# Nanobody swaps against the amidase AmpD

The target is 1,6-anhydro-N-acetylmuramyl-L-alanine amidase AmpD from Pseudomonadota.

Target sequence: MPIDQGWLEGARRLVSPNQDVRPEGEISLLVLHSISLPPGQFSGDAIERLFTNRLDAEAHPYFAAISGLRVSAHLLIRRDGGCVQFVPFTARAWHAGRSWWRDGQRWRRALNDFSVGIELEGMR

Starting nanobody, numbered sequentially like the target: EVQLVESGGGLVQPGGSLRLSCTASGMKYPYWALGWYRQAPGNQRELAATISRRDITTYADSVKGRFTISRDKNTVYLQMNSLKPEDTAVYYCHLLELETIYHPTDYWGQGTQVTVSS

The predicted pose of the binder on its target:
């Protein structure tokens, strides 16, 4: 699918405030996450609400537990194949926290800086 | 290592009160919720009440208005008033702890028997 200035053509755009500048502009890693929210549920808009800071903390004990968390990913791919983009690929999404990656013989930290985070709706 | 220390169960007459407590220790991450689930014989374990680190509470409909959950740091208290025979169950302290939104972990206490009987 074509990409225009970091945005995937054909994906629904729902801009997340949980993004910032990539310090060096490098994009060299793809990180896949499995997500369901609440765990085991695969409908509704909770993931979209989480990534846009609109999650209803009183709706479920799990949402209460993660209340105040500021996270995002670049893409969400839903079980029906629907695709939502929250962060342009050129910007840093907040999906990996503190993290390390082995690049050949080198360990790299801060995976958010140089990766694209894709959420796959599903159980781990 | 996470540990859950429960207390406060027992036998009580209908209309009576009990207070449960649970202290959680060994948590590694700042995002969690702590509370109780209960299980009567022959039934599935069901939520009674939970409270998050940010003091956001959730109650089962069957206990609303009769049970009150509160927190002092990592200790939670369940004040159970106007107890009914239907409240008879094993009450399990439950901790939900999150390393990330991708890695939730459930911890369970050993359970405390609450019996409401004349």

All structures and outcomes here come from computation, not measurement.

## T100V

Does T100V confer improved recognition of the target? No, predicted recognition worsens. The binder's Thr100, in CDR3, only grazes target Tyr62, and the valine candidate cannot be placed with confidence. The swap trades a hydroxyl for a methyl, but so faint a contact does not explain the loss.

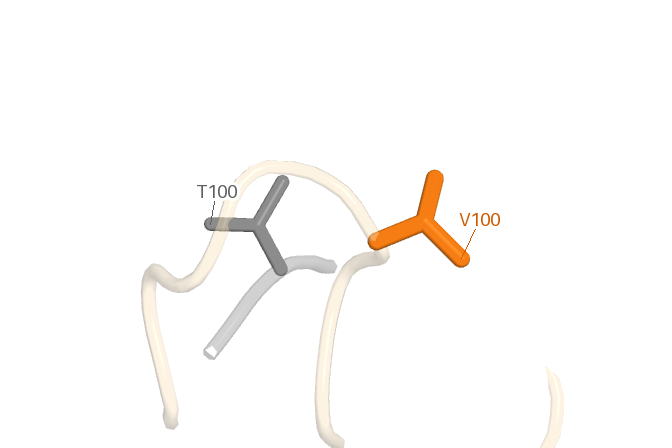
T100V overlaid on the earlier pose, with the old side chain gray and the new orange; target residues, blue in these close-ups, are too distant to appear. The close-ups each come from a single predicted structure, whose polar contacts are dashed; the discussion ignores those that don't recur across predictions.

## Y31N/I101V/Y102E

Is this binder improved by Y31N/I101V/Y102E? It appears not; predicted binding worsens, and no reliable pose emerges. In the running best, CDR1's Tyr31 rests on target Ala65, Ile66 and Leu69. In CDR3, Ile101 meets target Leu50 and Ile66, while Tyr102 lies against His33 and Ile35 and hydrogen-bonds to Glu119. Smaller side chains could weaken this packing, and glutamate could repel Glu119, but no swap is tested alone.

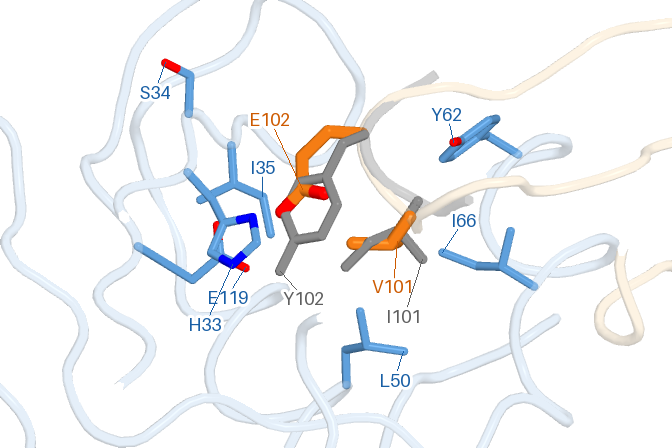
Y102E and I101V near target His33, Leu50, Ile66 and Glu119.

## Y102K

Relative to the running best, would Y102K be expected to raise or lower binding? Lower it, most likely. Lysine could in principle pair with target Glu119, yet tyrosine's packing and hydrogen bond give way to an uncertain pose. A positive charge seems a poor substitute for the ring.

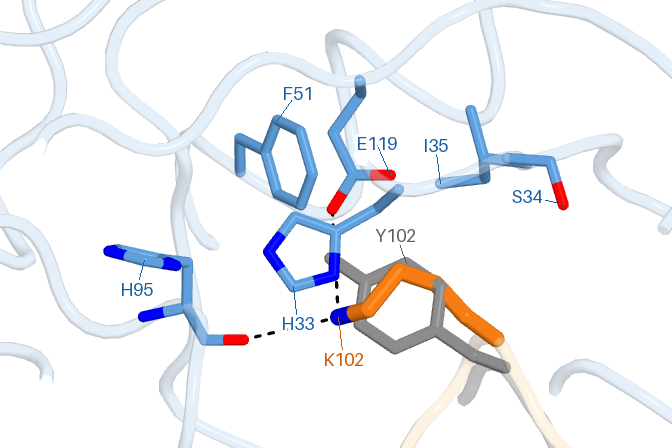
Y102K near target His33, Ile35 and Glu119.

## T58V

Does T58V confer improved recognition? Yes, predicted recognition improves greatly. The binder's Thr58, in CDR2, touches only target Pro61, whereas valine also reaches Glu58 and His60. Binder Ser52 gains a hydrogen bond to the backbone of target Ala64 as well. Valine keeps threonine's branched shape without the hydroxyl, which plausibly suits the nonpolar proline ring. This candidate becomes the running best.

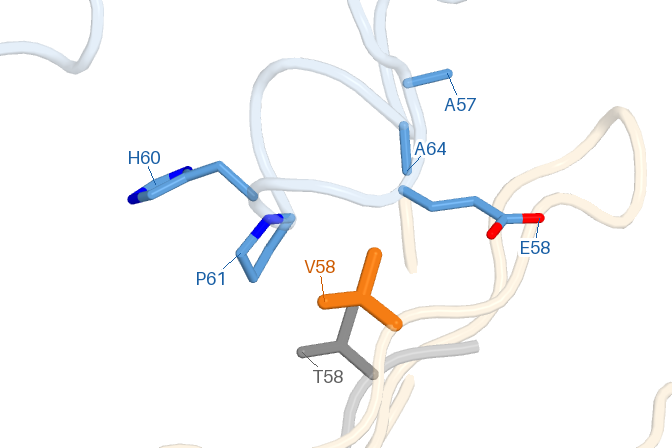
T58V beside target Glu58, His60 and Pro61.

## V58L

Is this binder improved by V58L? It appears not; modelled binding worsens. Leucine touches the same target residues as valine, but binder Arg54 loses its hydrogen bond to the backbone of target Ser67. The longer side chain may nudge CDR2 out of position, so Val58 stays.

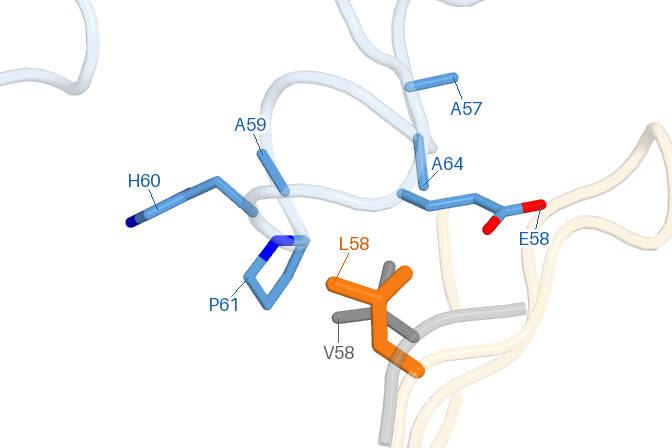
V58L beside target Glu58, His60 and Pro61.

## S52V

Would S52V be expected to raise or lower binding? Lower it sharply, most likely. Ser52 in CDR2 sits against target Ala64 and hydrogen-bonds to its backbone. Valine is bulkier and has no hydroxyl to make that bond, and either difference might explain why no dependable pose is found.

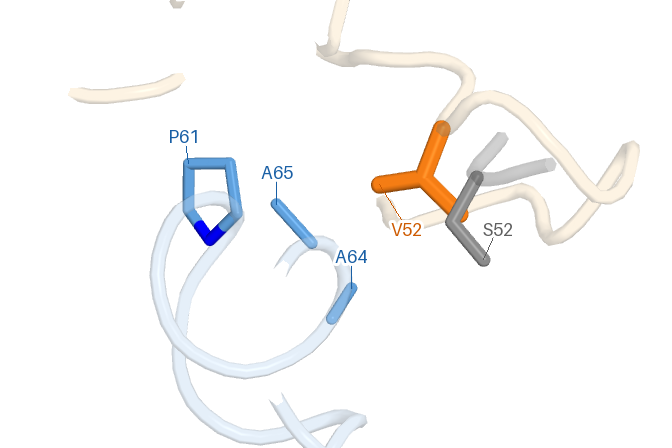
S52V near target Pro61, Ala64 and Ala65.

## P104F

Does P104F confer improved recognition? No; predicted recognition is essentially unaffected. Pro104 in CDR3 leans on target Tyr62, and phenylalanine keeps that contact while extending to Pro39. There seems to be room for a ring here, but little reward for it. Proline stays for this comparison.

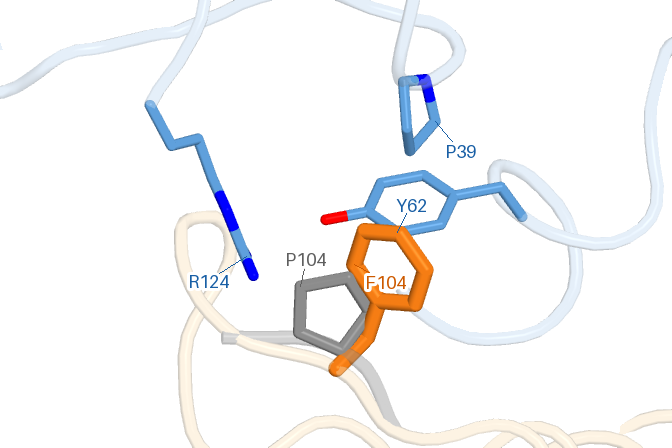
P104F near target Pro39 and Tyr62.

## Y102L

Is this binder improved by Y102L? It appears not; computed binding worsens. Leucine retains tyrosine's contact with target Ile35 but gives up His33 and Glu119, including the hydrogen bond. Binder Leu98 picks up target Ala65, without making up the loss. These target strands appear to need more than a hydrophobic partner.

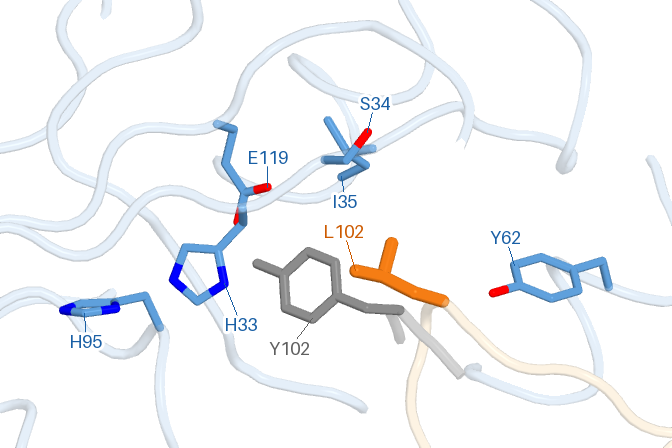
Y102L near target His33, Ile35 and Glu119.

## P30S/Y102H/P104H

Relative to the running best, would P30S/Y102H/P104H be expected to raise or lower binding? Raise it, most likely. In CDR1, Pro30 has no stable contact, and serine just brushes target Trp101. His102 lets go of target Ile35 but preserves the packing on His33 and the hydrogen bond to Glu119, as a polar ring can. His104 adds target Pro39 to Tyr62, and the binder's Ile101 gains target Phe51 and Val71. The credit cannot be divided, and all three swaps enter the running best.

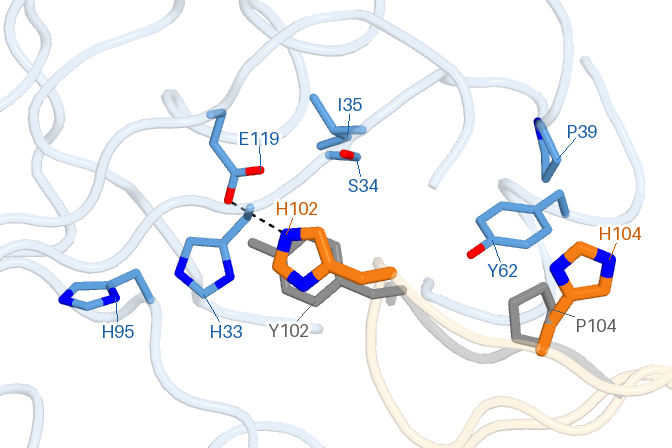
Y102H and P104H near target His33, Pro39, Tyr62 and Glu119.

## W32Y

Does W32Y confer improved recognition? No, recognition is predicted to worsen. Either ring at this CDR1 position only skims target Ala65, so the contacts offer no explanation. Tryptophan, which is kept, may help support the binder's own loops.

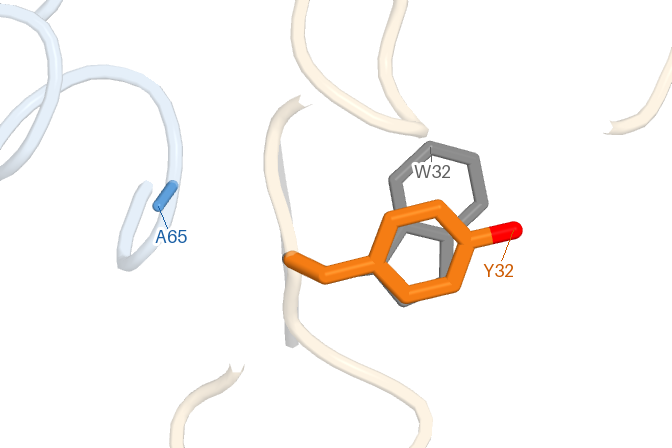
W32Y near target Ala65.

## V58R

Is this binder improved by V58R? It appears not; predicted binding worsens greatly. Arginine keeps valine's partners and adds a hydrogen bond to the backbone of target Glu58. Elsewhere, however, the binder's framework Leu47 leaves target Pro61, Ser52 loses its bond to Ala64, and Arg54 leaves Gly68. As with leucine, extra length seems to unsettle neighboring contacts.

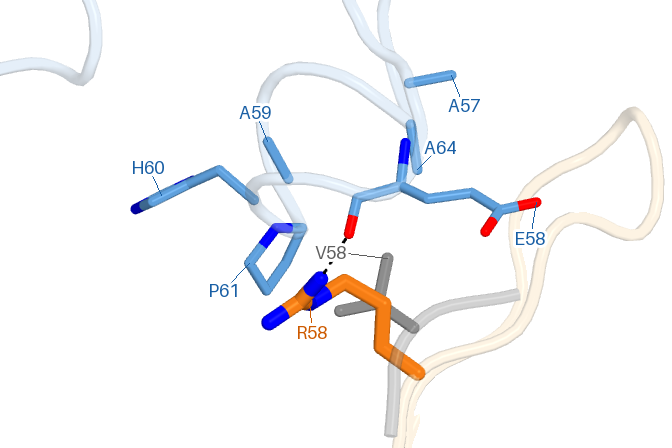
V58R beside target Glu58, His60 and Pro61.

## L98V

Would L98V be expected to raise or lower binding? Raise it, most likely. Leu98 in CDR3 contacts target Tyr62, Ala65, Ile66 and Trp100, while valine keeps only Tyr62 and Ile66. The backbone of binder Ile101 also loses its hydrogen bond to Tyr62. These losses do not explain the gain, though a compact side chain may sit more easily against the target helix. Val98 joins the running best.

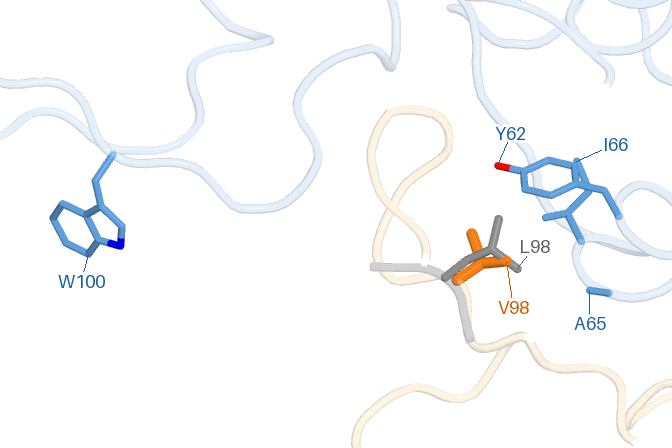
L98V near target Tyr62, Ala65, Ile66 and Trp100.

## V58T/V98I/H102Y

Does V58T/V98I/H102Y confer improved recognition? No, modelled recognition worsens. The binder's Thr58 falls back to target Pro61 alone, Ile98 has the same partners as valine, and Tyr102 regains Ile35. Binder Ile101 recovers its backbone bond to target Tyr62, while Leu96 loses Ala65. Undoing the favorable T58V is a plausible cause, although the other swaps may contribute.

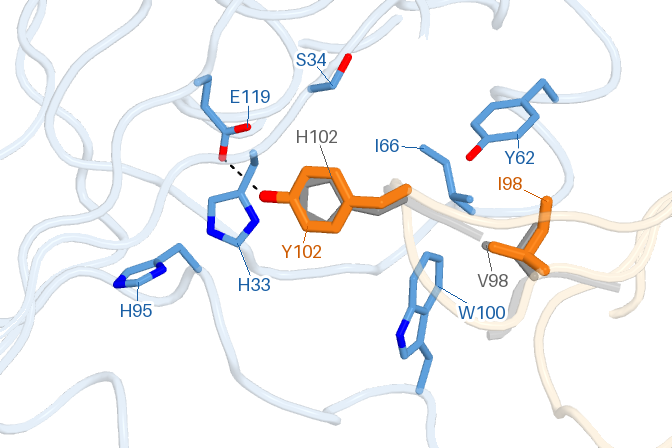
H102Y and V98I near target His33, Tyr62, Ile66 and Glu119.

## Y31F

Is this binder improved by Y31F? It appears not; predicted binding hardly changes. Phenylalanine covers target Ala65, Ile66 and Leu69 as tyrosine does, and adds Gly68. The hydroxyl seems dispensable on this nonpolar patch. The running best keeps Tyr31.

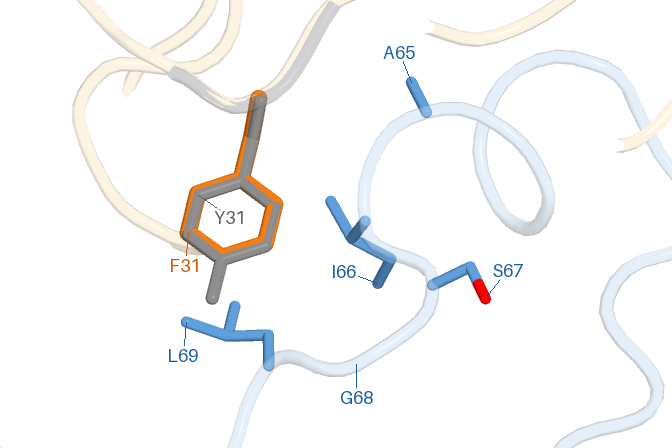
Y31F against target Ala65, Ile66, Gly68 and Leu69.

## S52Q/R54G/I56R

Relative to the running best, would S52Q/R54G/I56R be expected to raise or lower binding? Lower it greatly, most likely. In CDR2, Gln52 loses serine's bond to target Ala64 and makes only glancing contacts. Gly54 gives up arginine's hold on target Ser67 and Gly68. Arg56 hydrogen-bonds to Ser67 but abandons isoleucine's packing on Ala57, Glu58 and Ala64. Binder Tyr31 also loses target Ala65, and Val58 loses His60. The loop's fit seems broadly disrupted, with no single swap clearly responsible.

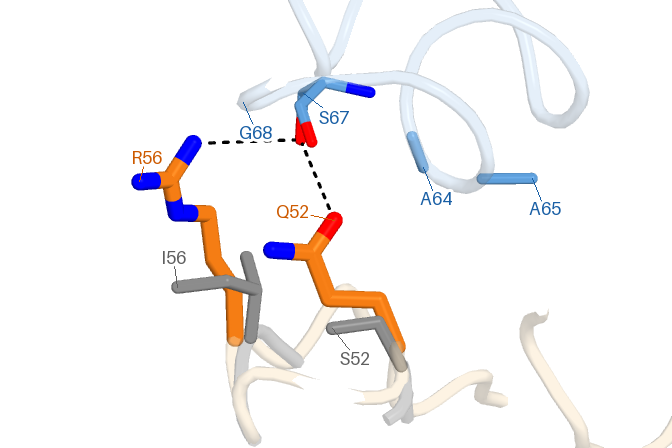
I56R and S52Q near target Ala64 and Ser67, with the old binder overlaid on the new pose.

## V98I/T100W/H102N

Does V98I/T100W/H102N confer improved recognition? No, computed recognition worsens. Ile98 adds target Ala65. Trp100 goes well beyond threonine's light touch on Tyr62, reaching target Val71, His95, Ala96 and Gly97 and bonding to the His95 backbone. Asn102 trades target His33 and Glu119 for Ile35 and hydrogen bonds involving Ser36 and Tyr62. Binder Ile101 shifts from target Phe51 and Val71 to Ile66, and Tyr31 loses Ala65. The new contacts may not repay those displaced, but the swaps cannot be judged separately.

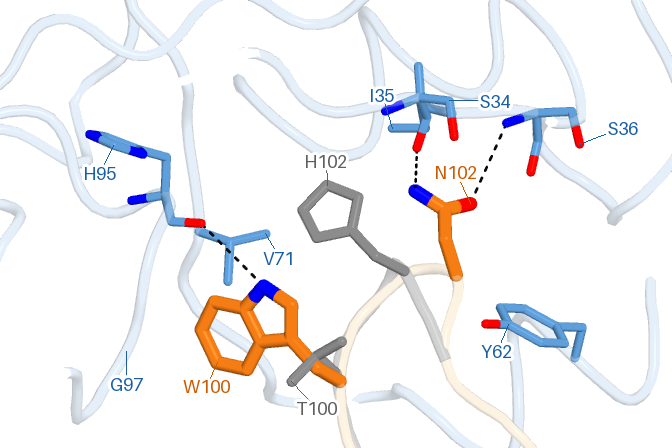
H102N and T100W near target Ile35, Ser36, Val71 and His95.

## The resulting design

The best design overall carries P30S/T58V/L98V/Y102H/P104H. It has a confidently modelled interface and is predicted to bind far better than the start.

Its sequence is: EVQLVESGGGLVQPGGSLRLSCTASGMKYSYWALGWYRQAPGNQRELAATISRRDITVYADSVKGRFTISRDKNTVYLQMNSLKPEDTAVYYCHLLEVETIHHHTDYWGQGTQVTVSS

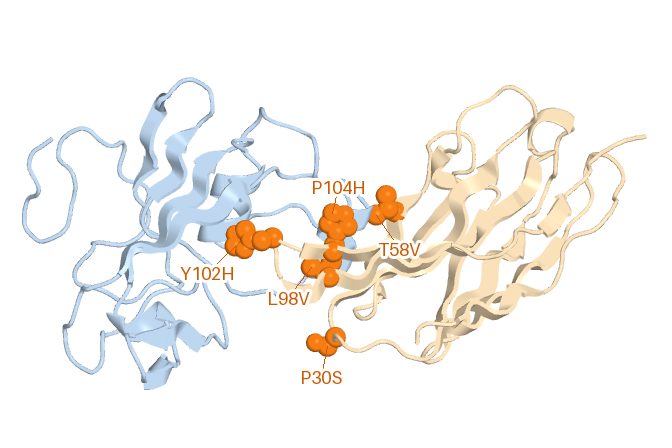
The whole complex, with the target pale blue, the binder pale orange and side chains that differ from the start as orange spheres.

## What this target wants from a binder

The predictions favor compact side chains along the target's helical stretch from Pro61 to Ile66. Valine at binder position 58, against Pro61, gives the largest gain from a single swap, and valine is also preferred to leucine at 98, against Tyr62 and Ile66. Serine at 52 supplies a small hydrogen-bonding partner for the Ala64 backbone. The favored design also retains Arg54 bonded to target Ser67, along with hydrophobic packing from binder Leu47, Ile56, Leu96 and Ile101.

At binder position 102, the predictions favor a ring that can hydrogen-bond to target Glu119 while lying against His33, as histidine and tyrosine do. Position 31 accepts tyrosine or phenylalanine over target Ala65, Ile66 and Leu69, and 104 tolerates several ring types beside Tyr62.

They disfavor longer side chains at binder position 58, valine at 52, and lysine or leucine at 102. They also caution against replacing the binder's Trp32 or Thr100, however little these touch the target. Added contacts alone are a poor guide, especially when they come at the expense of neighboring ones.